# Designing a minibinder for ferrous iron transport protein A

A leucine, flanked by a proline and a glycine, offers a greasy handhold in a loop of bacterial ferrous iron transport protein A. The site considered here spans that loop and the neighbouring strands, and the binder is a helical protein of 92 residues.

Target sequence: MKKRRNCCRLHNLKSGQKARIRCHHAQGAVRQRLLDLGFVPESEINVIRRAPLGDPIQCKVANYCVTLRATEAQHIEVEVA

Starting binder: MEREVREYSRFVMRFYGLWLRELGFPFEEEFKDAGARIVLSALRRGDRERALRLVERAMREYREMARESEVLREGLEEAERLYRRAKRRLQQ

Predicted starting complex, target first:
């Protein structure tokens, strides 16, 4: 609320946090995989769990259960609501 | 020292993966090494203090999750044994 620091990368979110996708920095097969799963701008995501030490990360997007590598998640810029 | 860290980290991830399958999440074989890679990266940079903190953090997170997961609870005794062994090596 105090700053415009609502933007971060998905891999930095904590379990239980909800966020909205701003954009992707992924390319190639990773980008296509994320698009196919519904990781598109304005999609709401819910971080469900994080493995010990934060890799991989379990999310729900459009009611799909997805496990992302931290390297995949770091390419997804999100806005925390 | 690296062997003990790897064995501990892989055990933790294996049991986490078993729990994820119960919850309906995919867990690929390659994810078993994720935790080890993180800790060993610190060791290879010469930062044993950071490696120790990461090992301790992973165990805290495992214990926390085991409070709500019967699968992780079943692995807890062995995880603690492997943790203590890895911790001892990192402190030497």
């Amino acid at each position: 609320m105090k700053k415009r620091r609502n933007c971060c990368r998905l891999h930095n979110l904590k379990s239980g946090q909800k966020a909205r996708i701003r954009c992707h920095h992924a390319q190639g097969a990773v980008r296509q995989r994320l698009l196919d799963l519904g990781f598109v701008p304005e999609s709401e995501i819910n971080v469900i769990r994080r493995a010990p030490l934060g890799d991989p990360i379990q999310c729900k997007v459009a009611n799909y259960c997805v496990t992302l590598r931290a390297t995949e998640a770091q390419h997804i810029e999100v806005e925390v609501a | 020292m690296e062997r003990e860290v790897r064995e501990y980290s892989r055990f933790v991830m294996r049991f986490y993966g078993l729990w994820l399958r119960e919850l309906g999440f995919p867990f690929e074989e390659e994810f078993k090494d994720a935790g080890a890679r993180i800790v060993l990266s610190a060791l290879r940079r010469g930062d044993r203090e950071r490696a120790l903190r990461l090992v301790e953090r992973a165990m805290r997170e495992y214990r926390e999750m085991a409070r709500e997961s019967e699968v992780l609870r079943e692995g807890l005794e062995e995880a603690e044994r492997l943790y203590r062994r890895a911790k001892r090596r990192l402190q030497q």

All structures and outcomes here come from computation, so real binding may differ. Each variant is built on the best design so far, called the reference, and compared with it. Mutations are always in the binder.

## V12I + R67E

What comes of enlarging V12 in helix 1 and reversing the charge at position 67 in helix 3?

The variant ranks about level with the reference, which stays in place. Isoleucine rests against target P52 just as valine does, so its extra carbon brings no new partner. Neither arginine nor glutamate at 67 engages the target consistently, which probably explains why the charge reversal goes unnoticed.

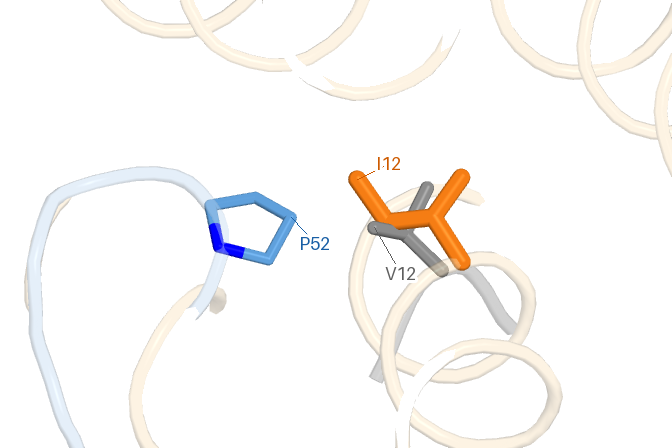
V12I beside target P52, with the old side chain in gray, the new one in orange and target residues in blue. Dashes in these pictures mark polar contacts in a single prediction; some don't hold up in repeat predictions, and the text doesn't count them.

## Y16F + E30Q + E68R

How does the binder respond when Y16 loses its hydroxyl, E30 becomes neutral and E68 turns positive?

It ranks far lower and cannot be placed reliably on the target. In the reference, Y16 of helix 1 lies against target A51, P52 and Q58, hydrogen bonding to Q58 and the backbone of R50 and A51. Phenylalanine cannot make those side-chain bonds. The other mutations remove the acids that pair with target R69 and R49, so several polar links go at once and none can be singled out.

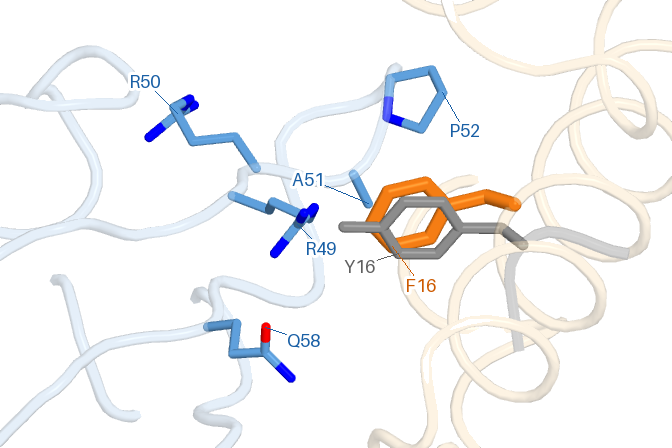
Y16F with target R49, R50, A51, P52 and Q58.

## F31Y + E61D + E68Q

What follows from adding a hydroxyl to F31, shortening E61 and neutralizing E68?

Binding is predicted to weaken. Tyrosine keeps the contacts of F31 in helix 2 with target P56, T67 and R69. In helix 3, however, aspartate seems too short for the hydrogen bond from E61 to the backbone of target L53, and glutamine only grazes target R49. Binder I38 and L54 also leave target L53 as V39 arrives, and the E30 salt bridge disappears, suggesting a wider rearrangement.

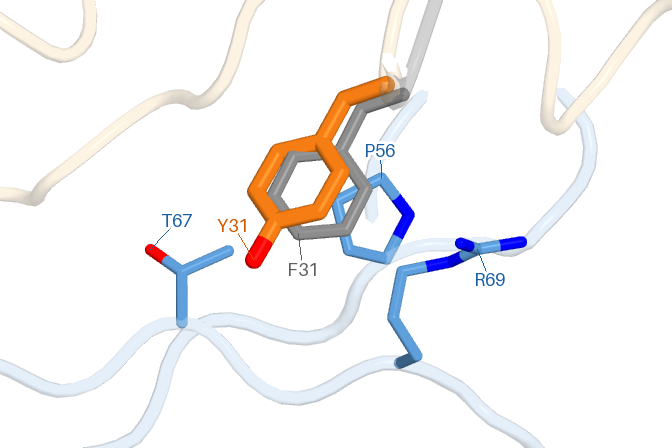
F31Y with target P56, T67 and R69.

## Y16D + F25M + E68A

How does the design fare with aspartate at 16, methionine at loop position 25 and alanine at 68?

This variant ranks far lower, with no dependable binding arrangement. Aspartate can form hydrogen bonds but lacks the reach and flat face of tyrosine. Methionine replaces the ring that covers target I48, Q58, C59 and C65, and alanine cannot pair with target R49. Any of these could contribute.

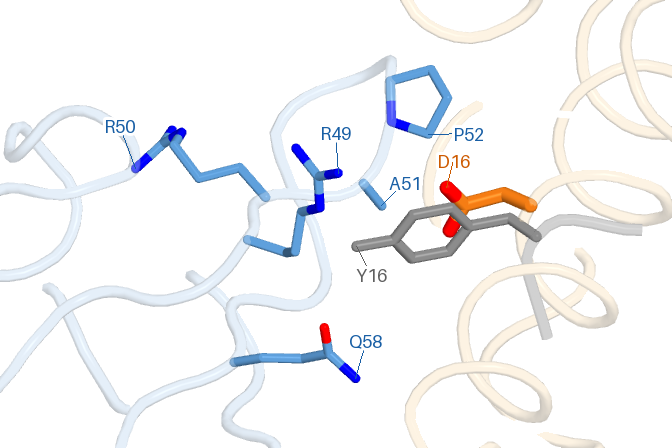
Y16D with target R49, R50, A51, P52 and Q58.

## S9M + K32Y

What is the effect of methionine at 9 in helix 1 together with tyrosine at 32 in helix 2?

The pair is predicted to strengthen binding, and the variant becomes the reference. Serine makes no lasting contact, whereas the longer, nonpolar methionine reaches target L53. Binder M13 also adds target P52 to its contact with A51. Position 32 stays off the interface, so better burial of the target loop is the likelier explanation, though the mutations are not tested separately.

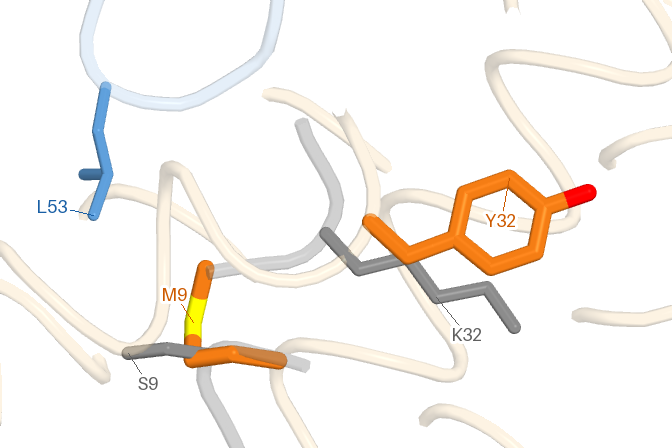
S9M and K32Y with target L53.

## F15R + V55L

Where does the design stand with arginine replacing F15 in helix 1 and leucine replacing V55 in helix 3?

It ranks higher, and both mutations are carried forward. Neither position touches the target consistently before or after, although binder L20 now reaches target R49 as well as Q58. Leucine generally suits a helix better than valine, so an effect on the binder's own structure is possible. The contacts alone do not explain the gain.

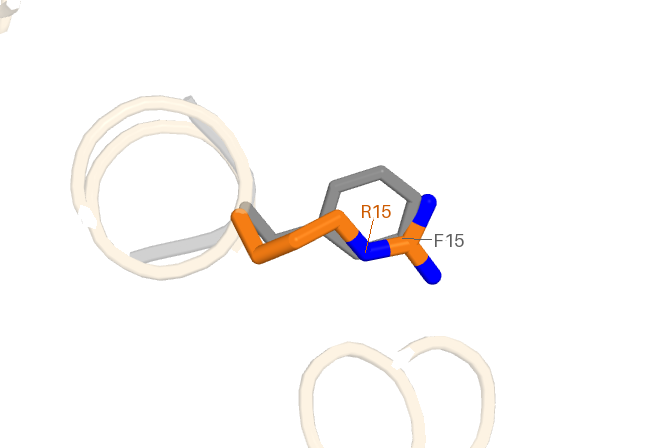
F15R, with no target residue near enough to be drawn.

## F27V + E30D

What happens when loop residue F27 and nearby E30 both shrink?

The variant falls far below the reference. Valine loses the contact that the phenylalanine ring makes with target P56, while aspartate preserves the salt bridge to target R69. Binder F31 also loses target T67, and L20 loses target R49. Since the charge pair survives, the missing ring is the stronger suspect: aromatic faces fit well against proline.

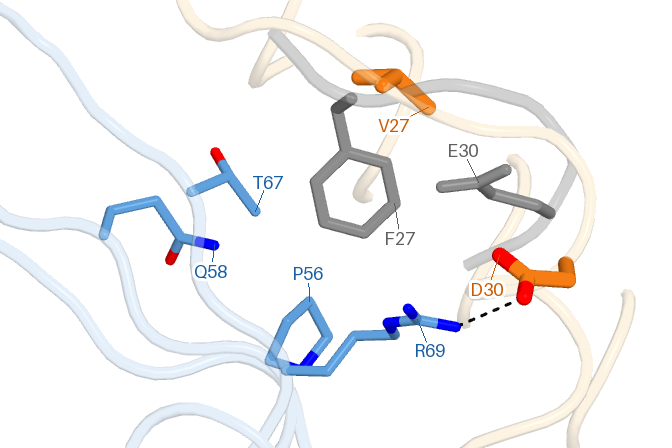
E30D and F27V with target P56, Q58, T67 and R69.

## M13S + E68M

What results from serine at 13 in helix 1 and methionine at 68 in helix 3?

Predicted binding weakens sharply. Serine gives up the nonpolar contacts of M13 with target A51 and P52, and methionine at 68 offers nothing in place of the salt bridge to target R49. The backbone hydrogen bond between binder P26 and target T67 goes too. Y16 gains contact with target R49 and R50, but evidently not enough to compensate.

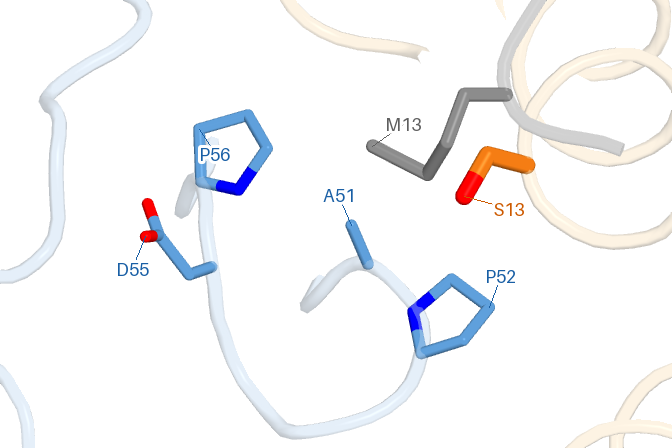
M13S with target A51, P52, D55 and P56.

## F31Y + I38V

How does helix 2 respond to tyrosine at 31 paired with valine at 38?

The ranking is essentially unchanged, and the reference is retained. Tyrosine again keeps the contacts with target P56, T67 and R69. Valine no longer reaches target L53, which has other binder side chains around it. This suggests that the earlier drop with F31Y owes more to its companions, E61D and E68Q.

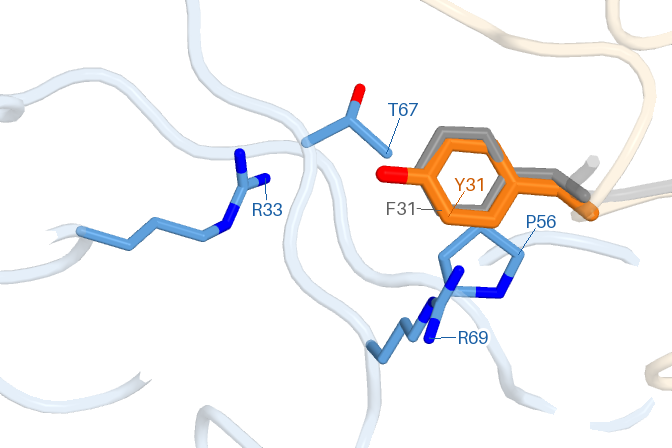
F31Y with target R33, P56, T67 and R69.

## L20M + A34V + L72A

What do methionine at 20, valine at 34 and alanine at 72 do together?

They are predicted to strengthen binding, and this variant takes over as the reference. M20 in helix 1 keeps the leucine's contacts with target R49 and Q58. The bulkier V34 in helix 2 touches target R69 as well as D55, while position 72 in helix 4 remains off the interface.

Binder Y16 also gains contact with target R50, and E61 with target P52. A closer fit may therefore outweigh two apparent costs at target R69: the salt bridge from E30 is lost, and the positive binder residue R37 moves near.

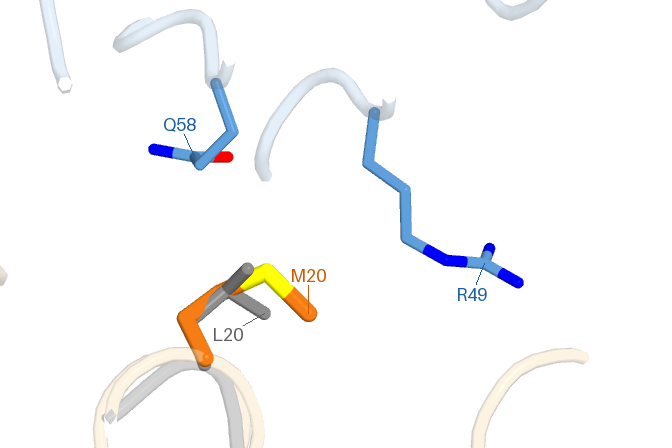
L20M with target R49 and Q58.

## Y16V + R57F

How does valine at 16 combine with phenylalanine at 57 in helix 3?

The variant ranks far lower, and its position on the target is uncertain. Valine has neither the ring that spans target R50, A51, P52 and Q58 nor a group to hydrogen bond there. Phenylalanine could in principle replace R57 against target L53, but without a reliable complex its role cannot be judged.

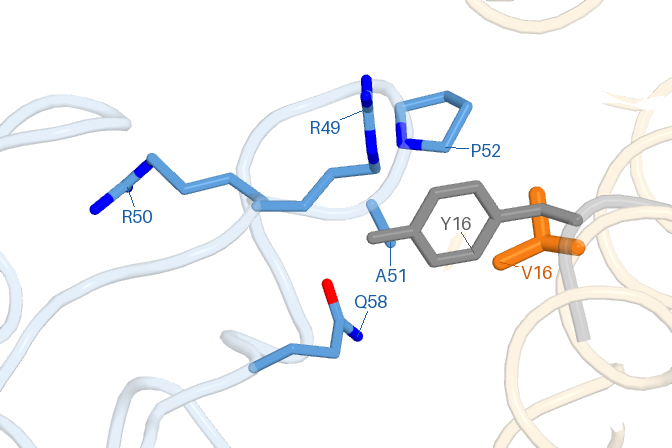
Y16V with target R49, R50, A51, P52 and Q58.

## Y16M + P26Y + G35V

What is the outcome of methionine at 16, tyrosine at 26 and valine at 35?

Binding is predicted to weaken greatly, and no convincing complex forms. Methionine is long but cannot reproduce the hydrogen bonds of Y16. Replacing P26 may loosen the loop whose backbone bonds to target T67, and valine adds bulk where G35 skims target L53. Each is a plausible cost.

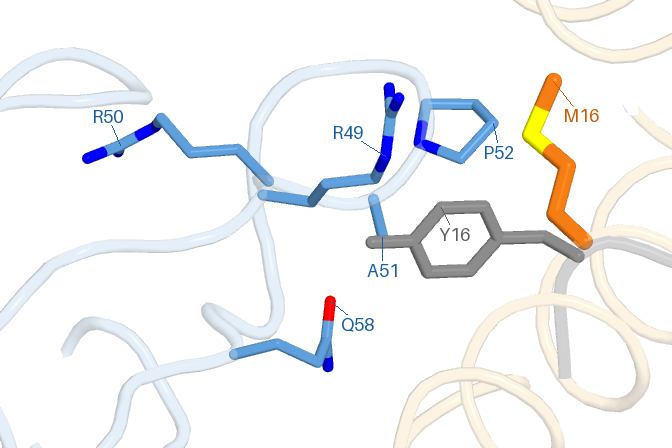
Y16M, overlaid on the reference pose, with target R49, R50, A51, P52 and Q58.

## Y16M + G24V + E68W

And what if methionine at 16 comes with valine at 24 and tryptophan at 68?

This combination also ranks far lower and has no well-defined placement. G24 only brushes target C65, but valine may strain a loop shaped around glycine. Tryptophan removes the charge that pairs with target R49. The mutation shared with the previous variant is Y16M, which adds to the suspicion that the tyrosine matters.

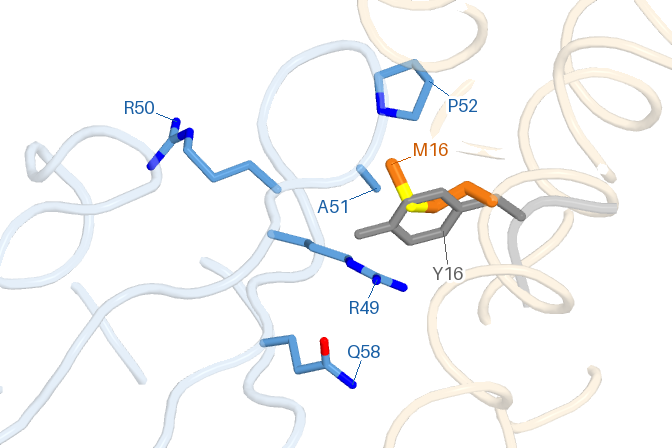
Y16M with target R49, R50, A51, P52 and Q58.

## R57Q + E68P

How does helix 3 respond to glutamine at 57 and proline at 68?

The variant ranks about the same, leaving the reference as it is. Glutamine lies against target L53 as arginine does, presumably through the carbons of its side chain. Proline abolishes the salt bridge to target R49 at no evident cost, even though it tends to disrupt helices. That bridge thus looks dispensable, shifting suspicion for the large drop with M13S + E68M toward M13S.

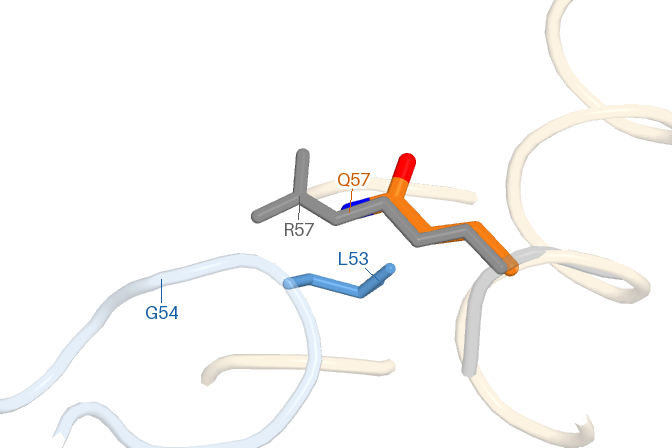
R57Q with target L53 and G54.

## M9S + M20L + V34A

What happens when positions 9, 20 and 34 return to their starting residues?

The design ranks far lower. Serine loses target L53 and alanine loses target R69, while leucine keeps the contacts with target R49 and Q58. Binder V12 and M13 also slip off target P52, and binder L54 off target L53. The adopted mutations away from the interface are all still present, so M9, M20 and V34 appear to matter as a group, with their individual shares unresolved.

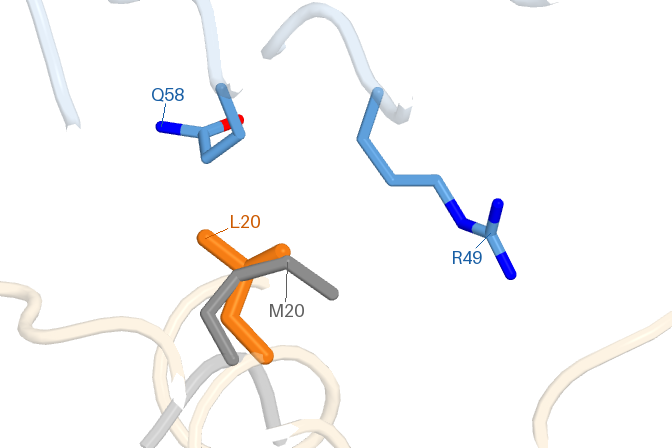
M20L with target R49 and Q58.

## L54R + R57E

What comes of placing arginine at 54 and glutamate at 57 in helix 3?

Predicted binding hardly changes, and neither mutation is kept. Both new side chains still touch target L53. Long charged residues can lay their carbon stems against a leucine while their tips remain in water, which may explain the tolerance here.

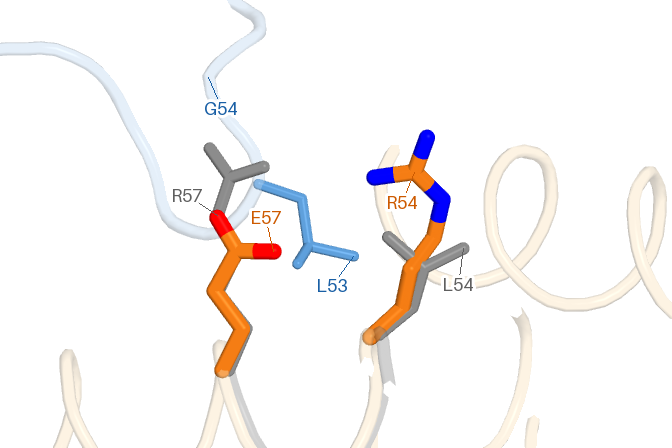
R57E and L54R with target L53 and G54.

## F25Y + R57Q

How does a hydroxyl on F25 combine with glutamine at 57?

The variant ranks lower. Tyrosine keeps target I48, Q58 and C65 but loses C59 and K60, while binder P26 gains contact with target C65. Glutamine still touches target L53 and is tolerated alongside E68P, so F25Y is the likelier cause. Its hydroxyl may keep the ring from settling fully onto the target's strands.

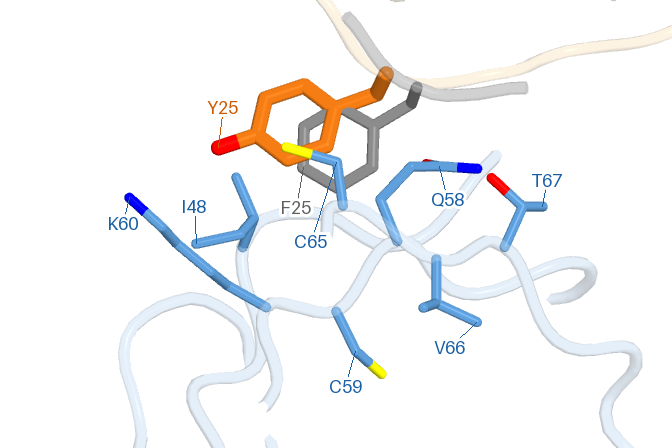
F25Y with target I48, Q58, C59, K60, C65, V66 and T67.

## M13L + W19Y + G35D

What follows from leucine at 13, tyrosine at 19 and aspartate at 35?

Together they are predicted to weaken binding. Leucine keeps target P52 but loses A51, and tyrosine only skims target R49, where the broader tryptophan rests in the reference. D35 gains a hydrogen bond to the backbone of target L53, and R57 gains one to that of target P52. However, binder E61 loses its bond to target L53, and A58 loses its contact there. The new bonds apparently do not repay the lost fit.

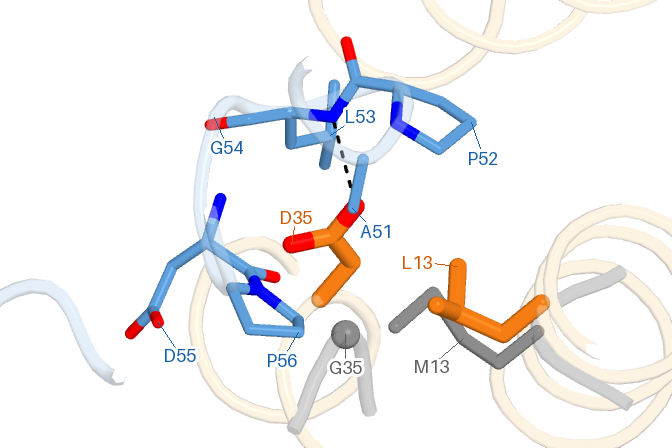
M13L and G35D with target A51, P52, L53, G54, D55 and P56.

## Y16R + F31M + E61L

How does the binder fare with arginine at 16, methionine at 31 and leucine at 61?

It ranks far lower, and no trustworthy pose emerges. Arginine would bring positive charge near target R49 and R50 in place of the tyrosine ring. Methionine removes the aromatic face against target P56, T67 and R69, and leucine cannot make the side-chain hydrogen bond of E61 to target L53. With all three changed, the cause cannot be narrowed further.

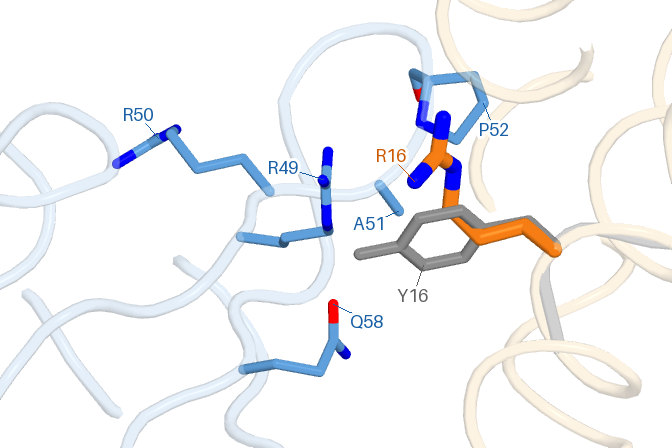
Y16R, overlaid on the reference pose, with target R49, R50, A51, P52 and Q58.

## The best design

The best design carries S9M + F15R + L20M + K32Y + A34V + V55L + L72A. It ranks far higher than the starting binder, and its interface is predicted with confidence.

Final sequence: MEREVREYMRFVMRRYGLWMRELGFPFEEEFYDVGARIVLSALRRGDRERALRLLERAMREYREMARESEVAREGLEEAERLYRRAKRRLQQ

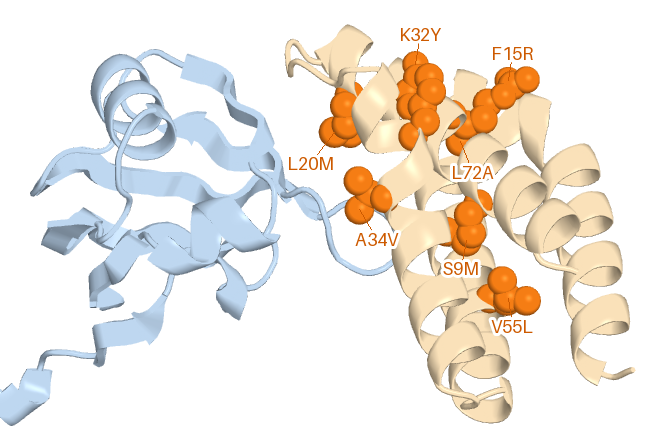
The final complex, with the target in pale blue, the binder in pale orange and side chains that differ from the start as orange spheres.

## What this target wants from a binder

The predictions favor tyrosine at binder position 16, where it combines ring contacts along target R50 to P52 with hydrogen bonds to the A51 backbone and Q58. Every variant replacing it ranks far lower, although each carries other mutations too.

They also favor nonpolar cover for the target loop, with M9 against L53 and V12 and M13 against P52, supported by M20 and V34 on neighbouring surfaces. Binder E61 supplies a hydrogen bond to the loop's backbone. Aromatic rings suit the rest of the site: W19 against target R49, F25 across the strands, F27 against target P56, and phenylalanine or tyrosine at 31.

The salt bridges from binder E30 and E68 appear optional, and positions 54 and 57 accept long polar side chains. The predictions argue against replacing Y16, shrinking the side chains at 9, 13 or 27, adding a hydroxyl at 25, or trading close packing for extra hydrogen bonds.